User: The target is a heavy-metal-associated domain-containing protein from Pseudomonas.

Target sequence: MKTLNMKSLLTLLLCLPVLAWGIQRQVVEIEVRGLTCPFCVYGLSQNLNKVPGVDKAEVDLDARRARIELSPGQTPNIEQFRAIIRDAGFTPGEARVHSEELSP

Starting nanobody binder, numbered sequentially: QVQLQESGGGLVQPGGSLRLSCAASGSIAGIYYMGWYRQAPGKQREQVATINNEGSTYYADSVKGRFTISRDNAKNTVYLQMNSLKPEDTAVYYCNAHVLTLSGLFKASWGQGTQVTVSS

The two are predicted to dock like this:
């Protein structure tokens, strides 16, 4: 009769959570007040995407919000993003930061 | 560096017309768009009309059909023709330009503002 190997089962269980855990990144969402015209999103999007450590920045005209996805291991500089929004002629509003797992 | 100078504001009766001008000067290597914002007392600044470097236009719903933005590329000047003016159009009107800098960043430039008053 095969005995269940408790050491092998514990090792497998410990490895499974590590193998299932994806890479984390931080995401910043900032309200952009005054964002009312389609041409206004282009310059803001371009400026945000050029910030070192930003993988992707999208500006949503309908939601009046910028969503900024950081590279793994990067922490956001919220005040830098706010300054960029002001330089583009808009008013930054509430900023929210959360972590999310990168999808395979 | 870009300086913007507005002109053409004033007092007008309801139903009247005004034409605003905004001339851009300075280091004008690239202007992505120019346009007009307005701010009434106690209110937030709102977009009125913009025109981009390809001639495409955008208007706030409150001014569609009454206001027309146009530009003269040779003079780096934009115009706002305002017809059928209403008391709710009373505001300070600001010219705005989005300029591509040499560092590759877009930056807004603003004029000083010109007063438009629509009153009997």
């Amino acid at each position: 009769m095969k005995t269940l190997n408790m050491k092998s089962l514990l090792t497998l269980l410990l490895c499974l959570p590590v193998l299932a855990w994806g890479i984390q990144r931080q995401v910043v969402e900032i309200e952009v007040r005054g964002l009312t015209c389609p041409f206004c999103v282009y310059g803001l999007s371009q400026n945000l995407n050029k910030v070192p450590g930003v993988d992707k920045a999208e500006v949503d005209l309908d939601a009046r919000r910028a969503r900024i996805e950081l590279s793994p291991g990067q922490t956001p500089n919220i005040e830098q993003f706010r300054a960029i929004i002001r330089d583009a002629g808009f008013t930054p509003g509430e900023a929210r930061v959360h972590s999310e797992e990168l999808s395979p | 560096q870009v300086q913007l100078q507005e002109s053409g504001g004033g007092l007008v009766q309801p139903g009247g017309s005004l034409r605003l001008s905004c001339a851009a000067s300075g280091s004008i290597a690239g202007i992505y768009y120019m346009g007009w914002y307005r701010q009434a007392p106690g209110k937030q600044r709102e977009q009125v009309a913009t025109i981009n470097n390809e001639g495409s236009t955008y208007y706030a719903d409150s001014v569609k059909g009454r206001f027309t933005i146009s530009r003269d590329n040779a003079k780096n000047t934009v115009y706002l023709q305002m017809n059928s003016l209403k008391p709710e159009d009373t505001a300070v009107y600001y010219c705005n330009a989005h300029v591509l800098t040499l560092s590759g960043l877009f930056k807004a430039s603003w004029g000083q503002g010109t007063q438009v008053t629509v009153s009997s």

Advisor: Every structure and binding outcome here comes from computation rather than experiment.

User: As a first step, is the binder replacement F106Y an upgrade?

Advisor: No, it is predicted to be more of a sidegrade. Either ring at this CDR3 position rests against target Y42, G43 and Q46, while the backbone hydrogen-bonds to target N47. The added hydroxyl finds no new partner. The starting design remains the reference, meaning the best design so far, on which each step builds.

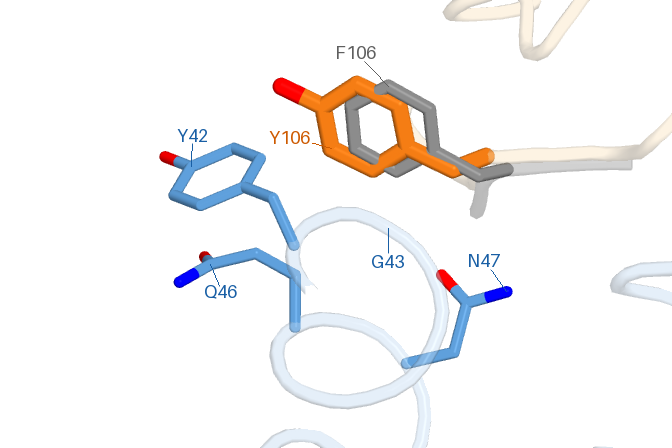
F106Y is shown with the old side chain gray, the new one orange, and target Y42, G43, Q46 and N47 blue. In every panel, a dashed line is a polar contact in that particular model; the text follows the consensus of the predictions, so the two can differ.

User: Could F106H weaken the interaction with the target?

Advisor: Yes, it likely does, so F106 stays. With histidine, the binder has no reliably predicted placement. This ring is smaller and more polar than phenylalanine's, and may be a poorer cover for target Y42 and the backbone exposed at G43.

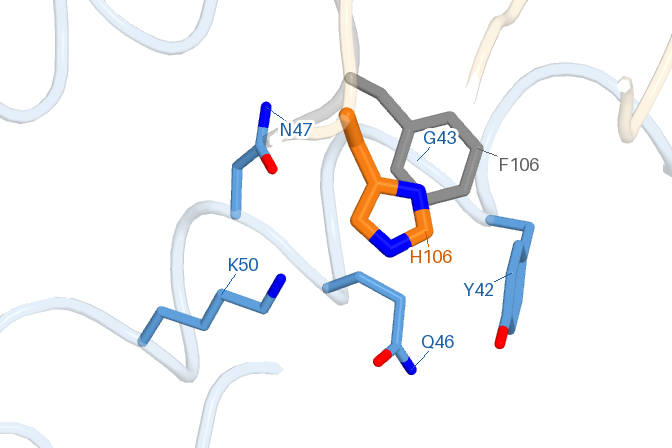
F106H appears beside target Y42, G43, Q46, N47 and K50.

User: What consequence does L102R have for binding?

Advisor: Predicted binding becomes stronger, and this design becomes the reference. Neither leucine nor arginine at this CDR3 position touches the target consistently. Elsewhere, binder framework residue Q47 gains a hydrogen bond to the backbone of target C37, while binder Y32 and S56 lose contact with target F39. The effect may be indirect, as the contacts give no clear explanation.

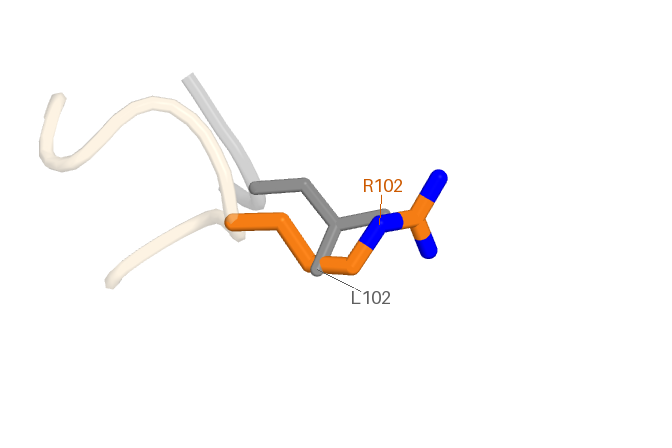
L102R is shown with no target residue near enough to draw.

User: Is Y33T an upgrade?

Advisor: No, a predicted downgrade, so Y33 stays. In CDR1, tyrosine reaches target F39 and C40, whereas threonine reaches only F39. Binder Y32, S56 and H98 pick up contacts with that patch, but binder Q47 and Y58 lose hydrogen bonds to the target's T36–C37 loop. The shorter side chain may let the binder settle differently.

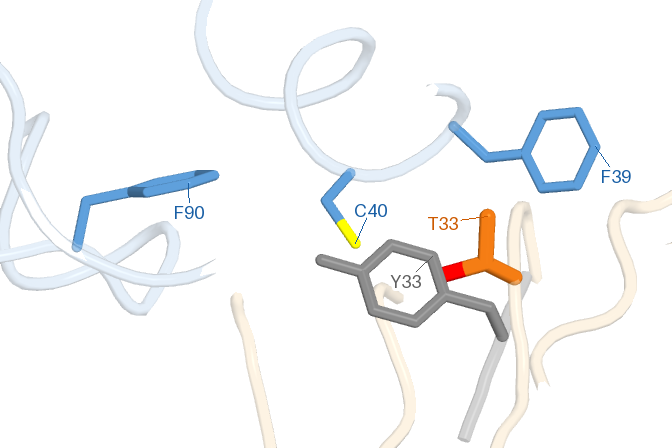
Y33T is shown with target F39, C40 and F90.

User: Could T50M weaken the interaction?

Advisor: Unlikely; it is predicted to strengthen it, and M50 joins the reference. Threonine at this CDR2 position touches only target F39, while methionine also reaches C37 and C40. Its long, flexible, nonpolar chain plausibly fills the space beside these cysteines. Binder S56 also regains target F39, and binder Y58 shifts its hydrogen bond from the backbone of target T36 to the side chain.

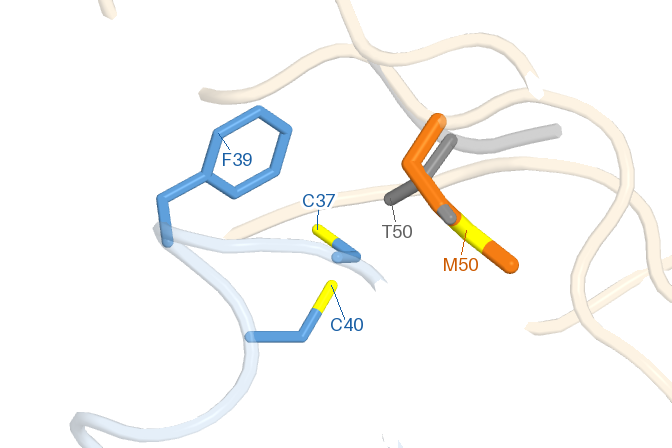
T50M appears with target C37, F39 and C40.

User: What does Y58R do to binding?

Advisor: Predicted binding becomes much weaker, so Y58 stays. This CDR2 tyrosine hydrogen-bonds to target T36 and lies along T36, C37, P38 and F39. Arginine leaves the binder's position uncertain. A flexible, charged chain is probably a poor substitute for a flat ring on this mostly nonpolar stretch.

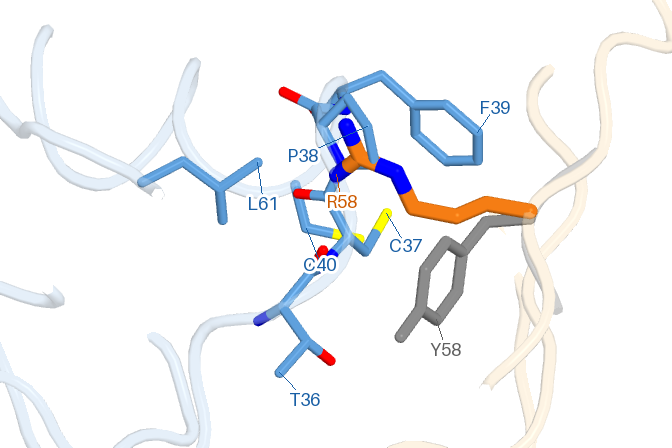
Y58R is overlaid on the earlier design's pose, with target T36, C37, P38, F39, C40 and L61.

User: Is F106Y an upgrade on the current reference?

Advisor: No, again a predicted sidegrade, and F106 remains. Tyrosine keeps the same contacts with target Y42, G43 and Q46 and the backbone hydrogen bond to N47. Even with binder R102 and M50 present, the hydroxyl seems merely tolerated.

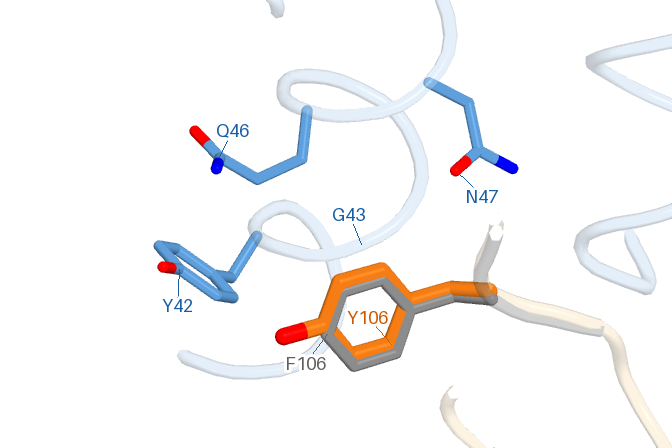
F106Y is drawn against target Y42, G43, Q46 and N47.

User: Could Y58T weaken the interaction?

Advisor: Yes, it is expected to weaken it greatly, and the reference stands. No dependable arrangement of the complex emerges. Threonine has a hydroxyl too, but probably lacks both the reach to bond with target T36 and the surface to cover C37 through F39.

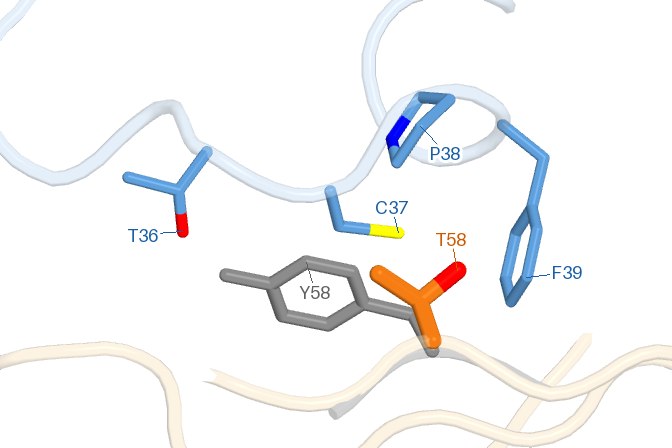
Y58T is overlaid on the earlier design's pose, beside target T36, C37, P38 and F39.

User: What consequence do Y32D and Y33F have together?

Advisor: Modelled binding becomes stronger, and both CDR1 replacements enter the reference. Binder Y32 leans on target Y42, whereas D32 only grazes target Y42 and G43. Binder F33 keeps tyrosine's contacts with target F39 and C40, suggesting that the hydroxyl is dispensable. Binder A108 also gains contact with target A88. Because the replacements arrive together, neither can take the credit alone.

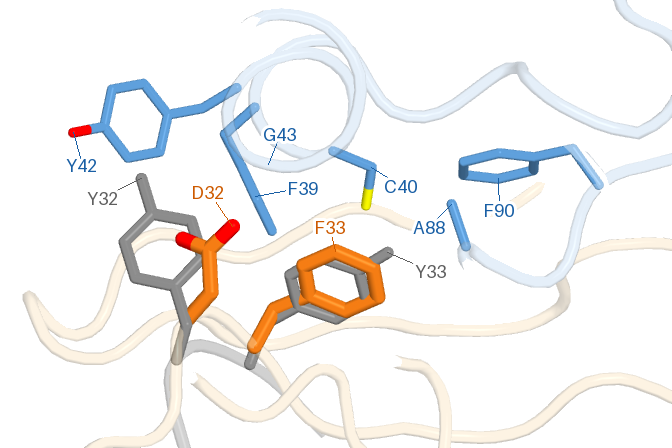
Y32D and Y33F appear with target F39, C40, Y42, G43, A88 and F90.

User: Is L105N an upgrade?

Advisor: No, more of a sidegrade in the predictions, so L105 stays. Both side chains at this CDR3 position touch target N47. Asparagine could in principle hydrogen-bond with that amide, but no such bond appears.

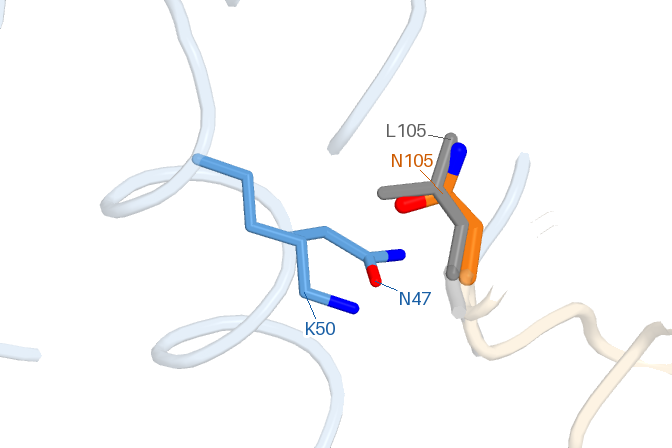
L105N is shown near target N47 and K50.

User: Could A108D weaken the interaction?

Advisor: Yes, a large loss is predicted, and A108 stays. This CDR3 alanine sits against target A88 and makes a backbone-to-backbone hydrogen bond with target D87. With aspartate, the binder cannot be placed with confidence. The larger, negative side chain may crowd this close approach or repel target D87.

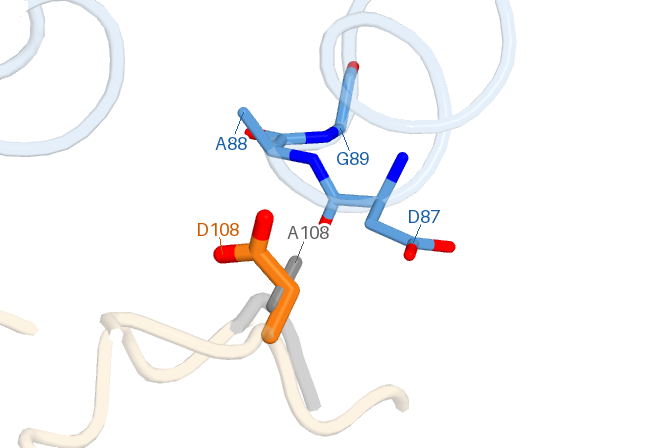
A108D appears beside target D87, A88 and G89.

User: How does F33W affect binding?

Advisor: Computed binding becomes far weaker, so F33 stays. Phenylalanine fits against target F39 and C40, but tryptophan yields no trustworthy complex. Together with the threonine result, this suggests a space that suits a single ring and is too tight for a fused pair.

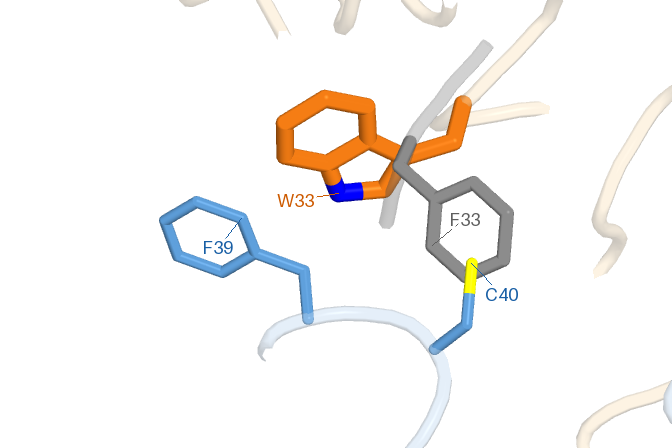
F33W is drawn with target F39 and C40.

User: Is F106N an upgrade?

Advisor: No, a steep predicted downgrade, and the reference is unchanged. The ring covering target Y42, G43 and Q46 is gone, and the binding geometry becomes uncertain. As with histidine, a smaller polar side chain seems unable to supply the broad surface that this helix favors.

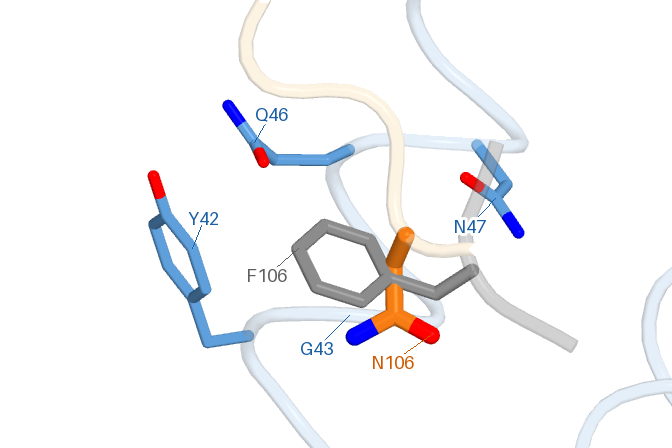
F106N is shown with target Y42, G43, Q46 and N47.

User: Could I51R combined with F106N weaken the interaction?

Advisor: Yes, predicted binding drops sharply, and neither is kept. Binder I51 in CDR2 only brushes target F39, while binder F106 covers the helix around target G43. The variant has no well-defined placement. F106N alone causes a large loss, so this step says little about I51R, except that it offers no rescue.

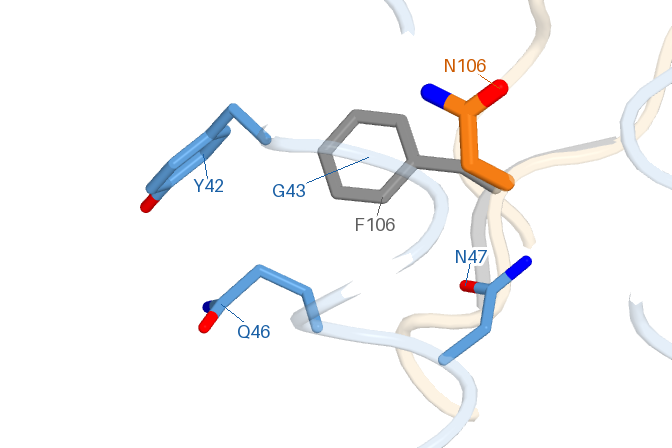
F106N, from this pair, appears with target Y42, G43, Q46 and N47.

User: What consequence does pairing Y58M with F106Y have?

Advisor: Predicted binding becomes weaker, so both are set aside. Binder Y106 preserves phenylalanine's contacts. Binder M58 still touches target C37, P38 and F39, but loses T36, hydrogen bond included. Binder Q47 also loses its bonds to the backbone of target T36 and C37, and binder M50 parts from target C37. Since F106Y alone changes little on earlier references, Y58M is the likelier cause.

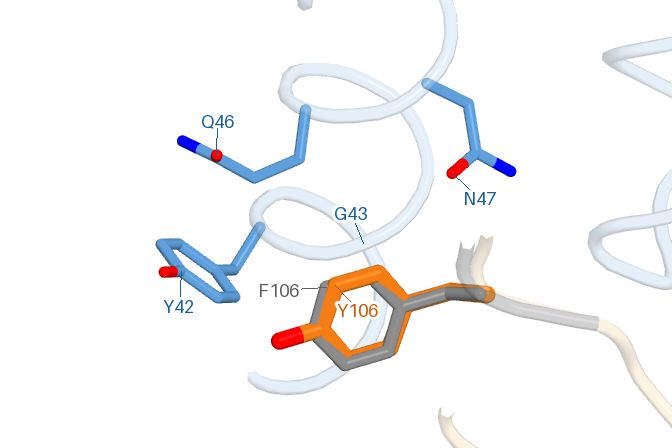
F106Y, from this pair, appears with target Y42, G43, Q46 and N47.

User: Is H98L an upgrade?

Advisor: Yes, a predicted upgrade, and L98 joins the reference. Histidine at this CDR3 position touches target G43 and A88, while leucine keeps only A88. The contacts alone do not explain the gain. Possibly a nonpolar side chain is easier to bury beside alanine's methyl group than a polar ring is.

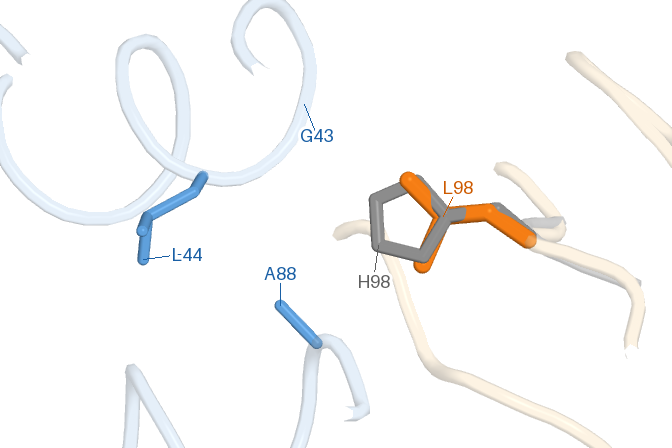
H98L is shown with target G43, L44 and A88.

User: Could G104D weaken the interaction?

Advisor: Unlikely; it is expected to stay similar, and G104 remains. Aspartate at this CDR3 position keeps the backbone hydrogen bond to target K50 and adds a salt bridge with it. The cost of drawing water away from the charges, or of losing glycine's flexibility, may cancel that attraction.

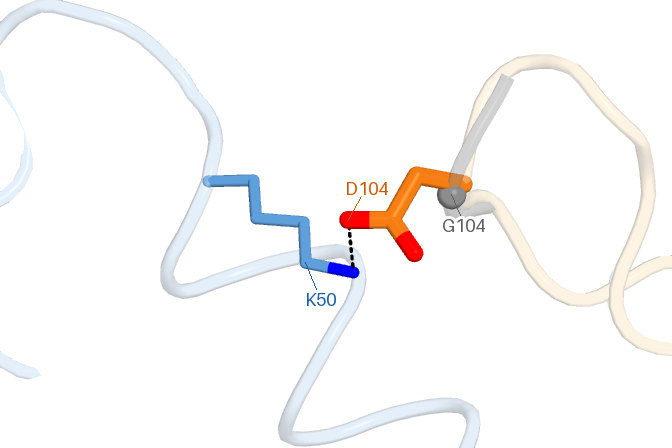
G104D appears beside target K50.

User: What does the reversal M50T do to binding?

Advisor: Modelled binding becomes weaker, so M50 stays. Threonine touches target C37 and F39 but misses C40. Its neighbors suffer too: binder F33 loses target F39, binder Y58 loses target P38, and binder Q47 loses its bond to the backbone of target C37. Methionine appears to help seat this whole cluster.

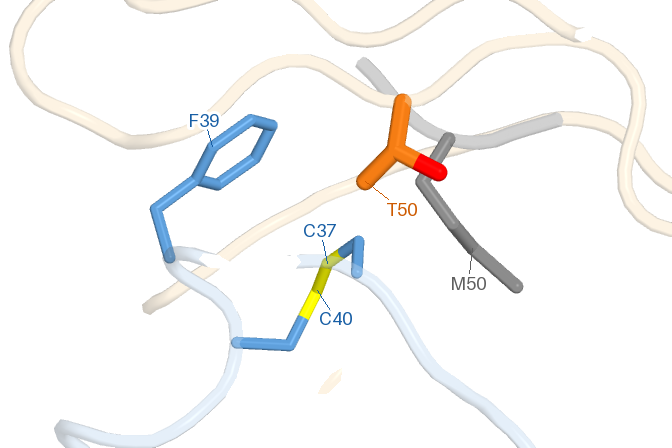
M50T is drawn with target C37, F39 and C40.

User: Is T57I an upgrade?

Advisor: No, a computed sidegrade, and T57 stays. Either residue at this CDR2 position makes only glancing contact with target F39, so the extra nonpolar surface probably has little to rest against.

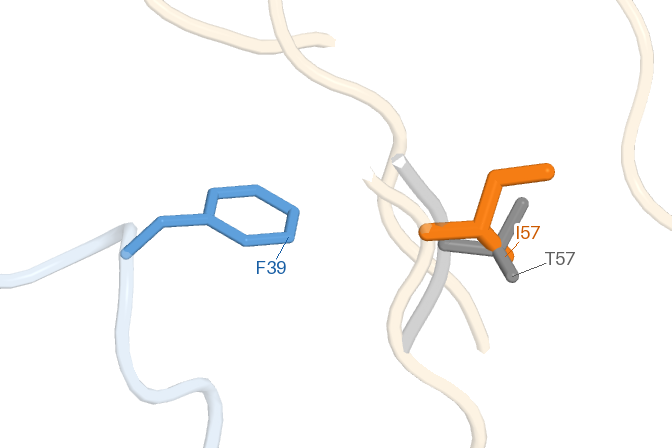
T57I is shown near target F39.

User: Which design is best overall?

Advisor: The reference carrying Y32D, Y33F, T50M, H98L and L102R, which is predicted to bind far better than the start and has a confidently modelled interface.

Its sequence is: QVQLQESGGGLVQPGGSLRLSCAASGSIAGIDFMGWYRQAPGKQREQVAMINNEGSTYYADSVKGRFTISRDNAKNTVYLQMNSLKPEDTAVYYCNALVLTRSGLFKASWGQGTQVTVSS

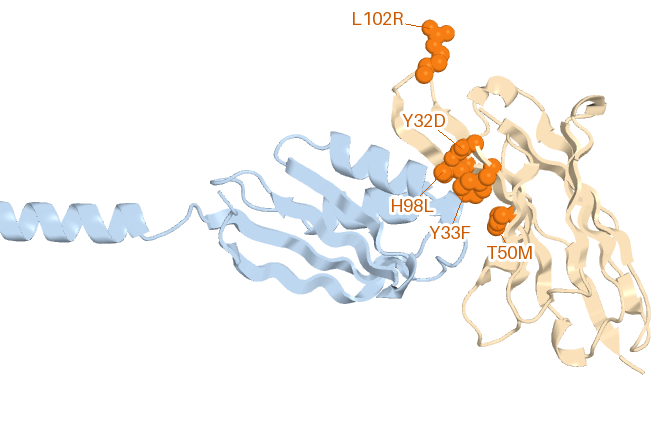
The final complex shows the target in pale blue and the binder in pale orange, with side chains that differ from the start as orange spheres.

User: What does this target want from a binder?

Advisor: The predictions favor nonpolar cover over target C37 through C40, edged by hydrogen bonds. On the binder, that means a single aromatic ring at 33, methionine at 50 and tyrosine at 58, which supplies both a flat surface and a bond to target T36. Binder Q47 hydrogen-bonds to the same loop, and binder N52 and S56 flank target F39.

In CDR3, they favor phenylalanine or tyrosine at 106 against target Y42, G43 and Q46, with leucine at 98 and a small alanine at 108 beside target A88. The binder's backbone at 104, 106 and 108 bonds to target K50, N47 and D87 respectively, and binder framework W110 meets target G89. Binder R102 is favored without steady contact, while D32 is supported only in combination with F33.

The predictions argue against threonine or tryptophan at binder position 33, threonine at 50, giving up tyrosine at 58, smaller polar residues at 106 and aspartate at 108. They show no clear reward for an added salt bridge at 104, an amide at 105 or more nonpolar bulk at 57.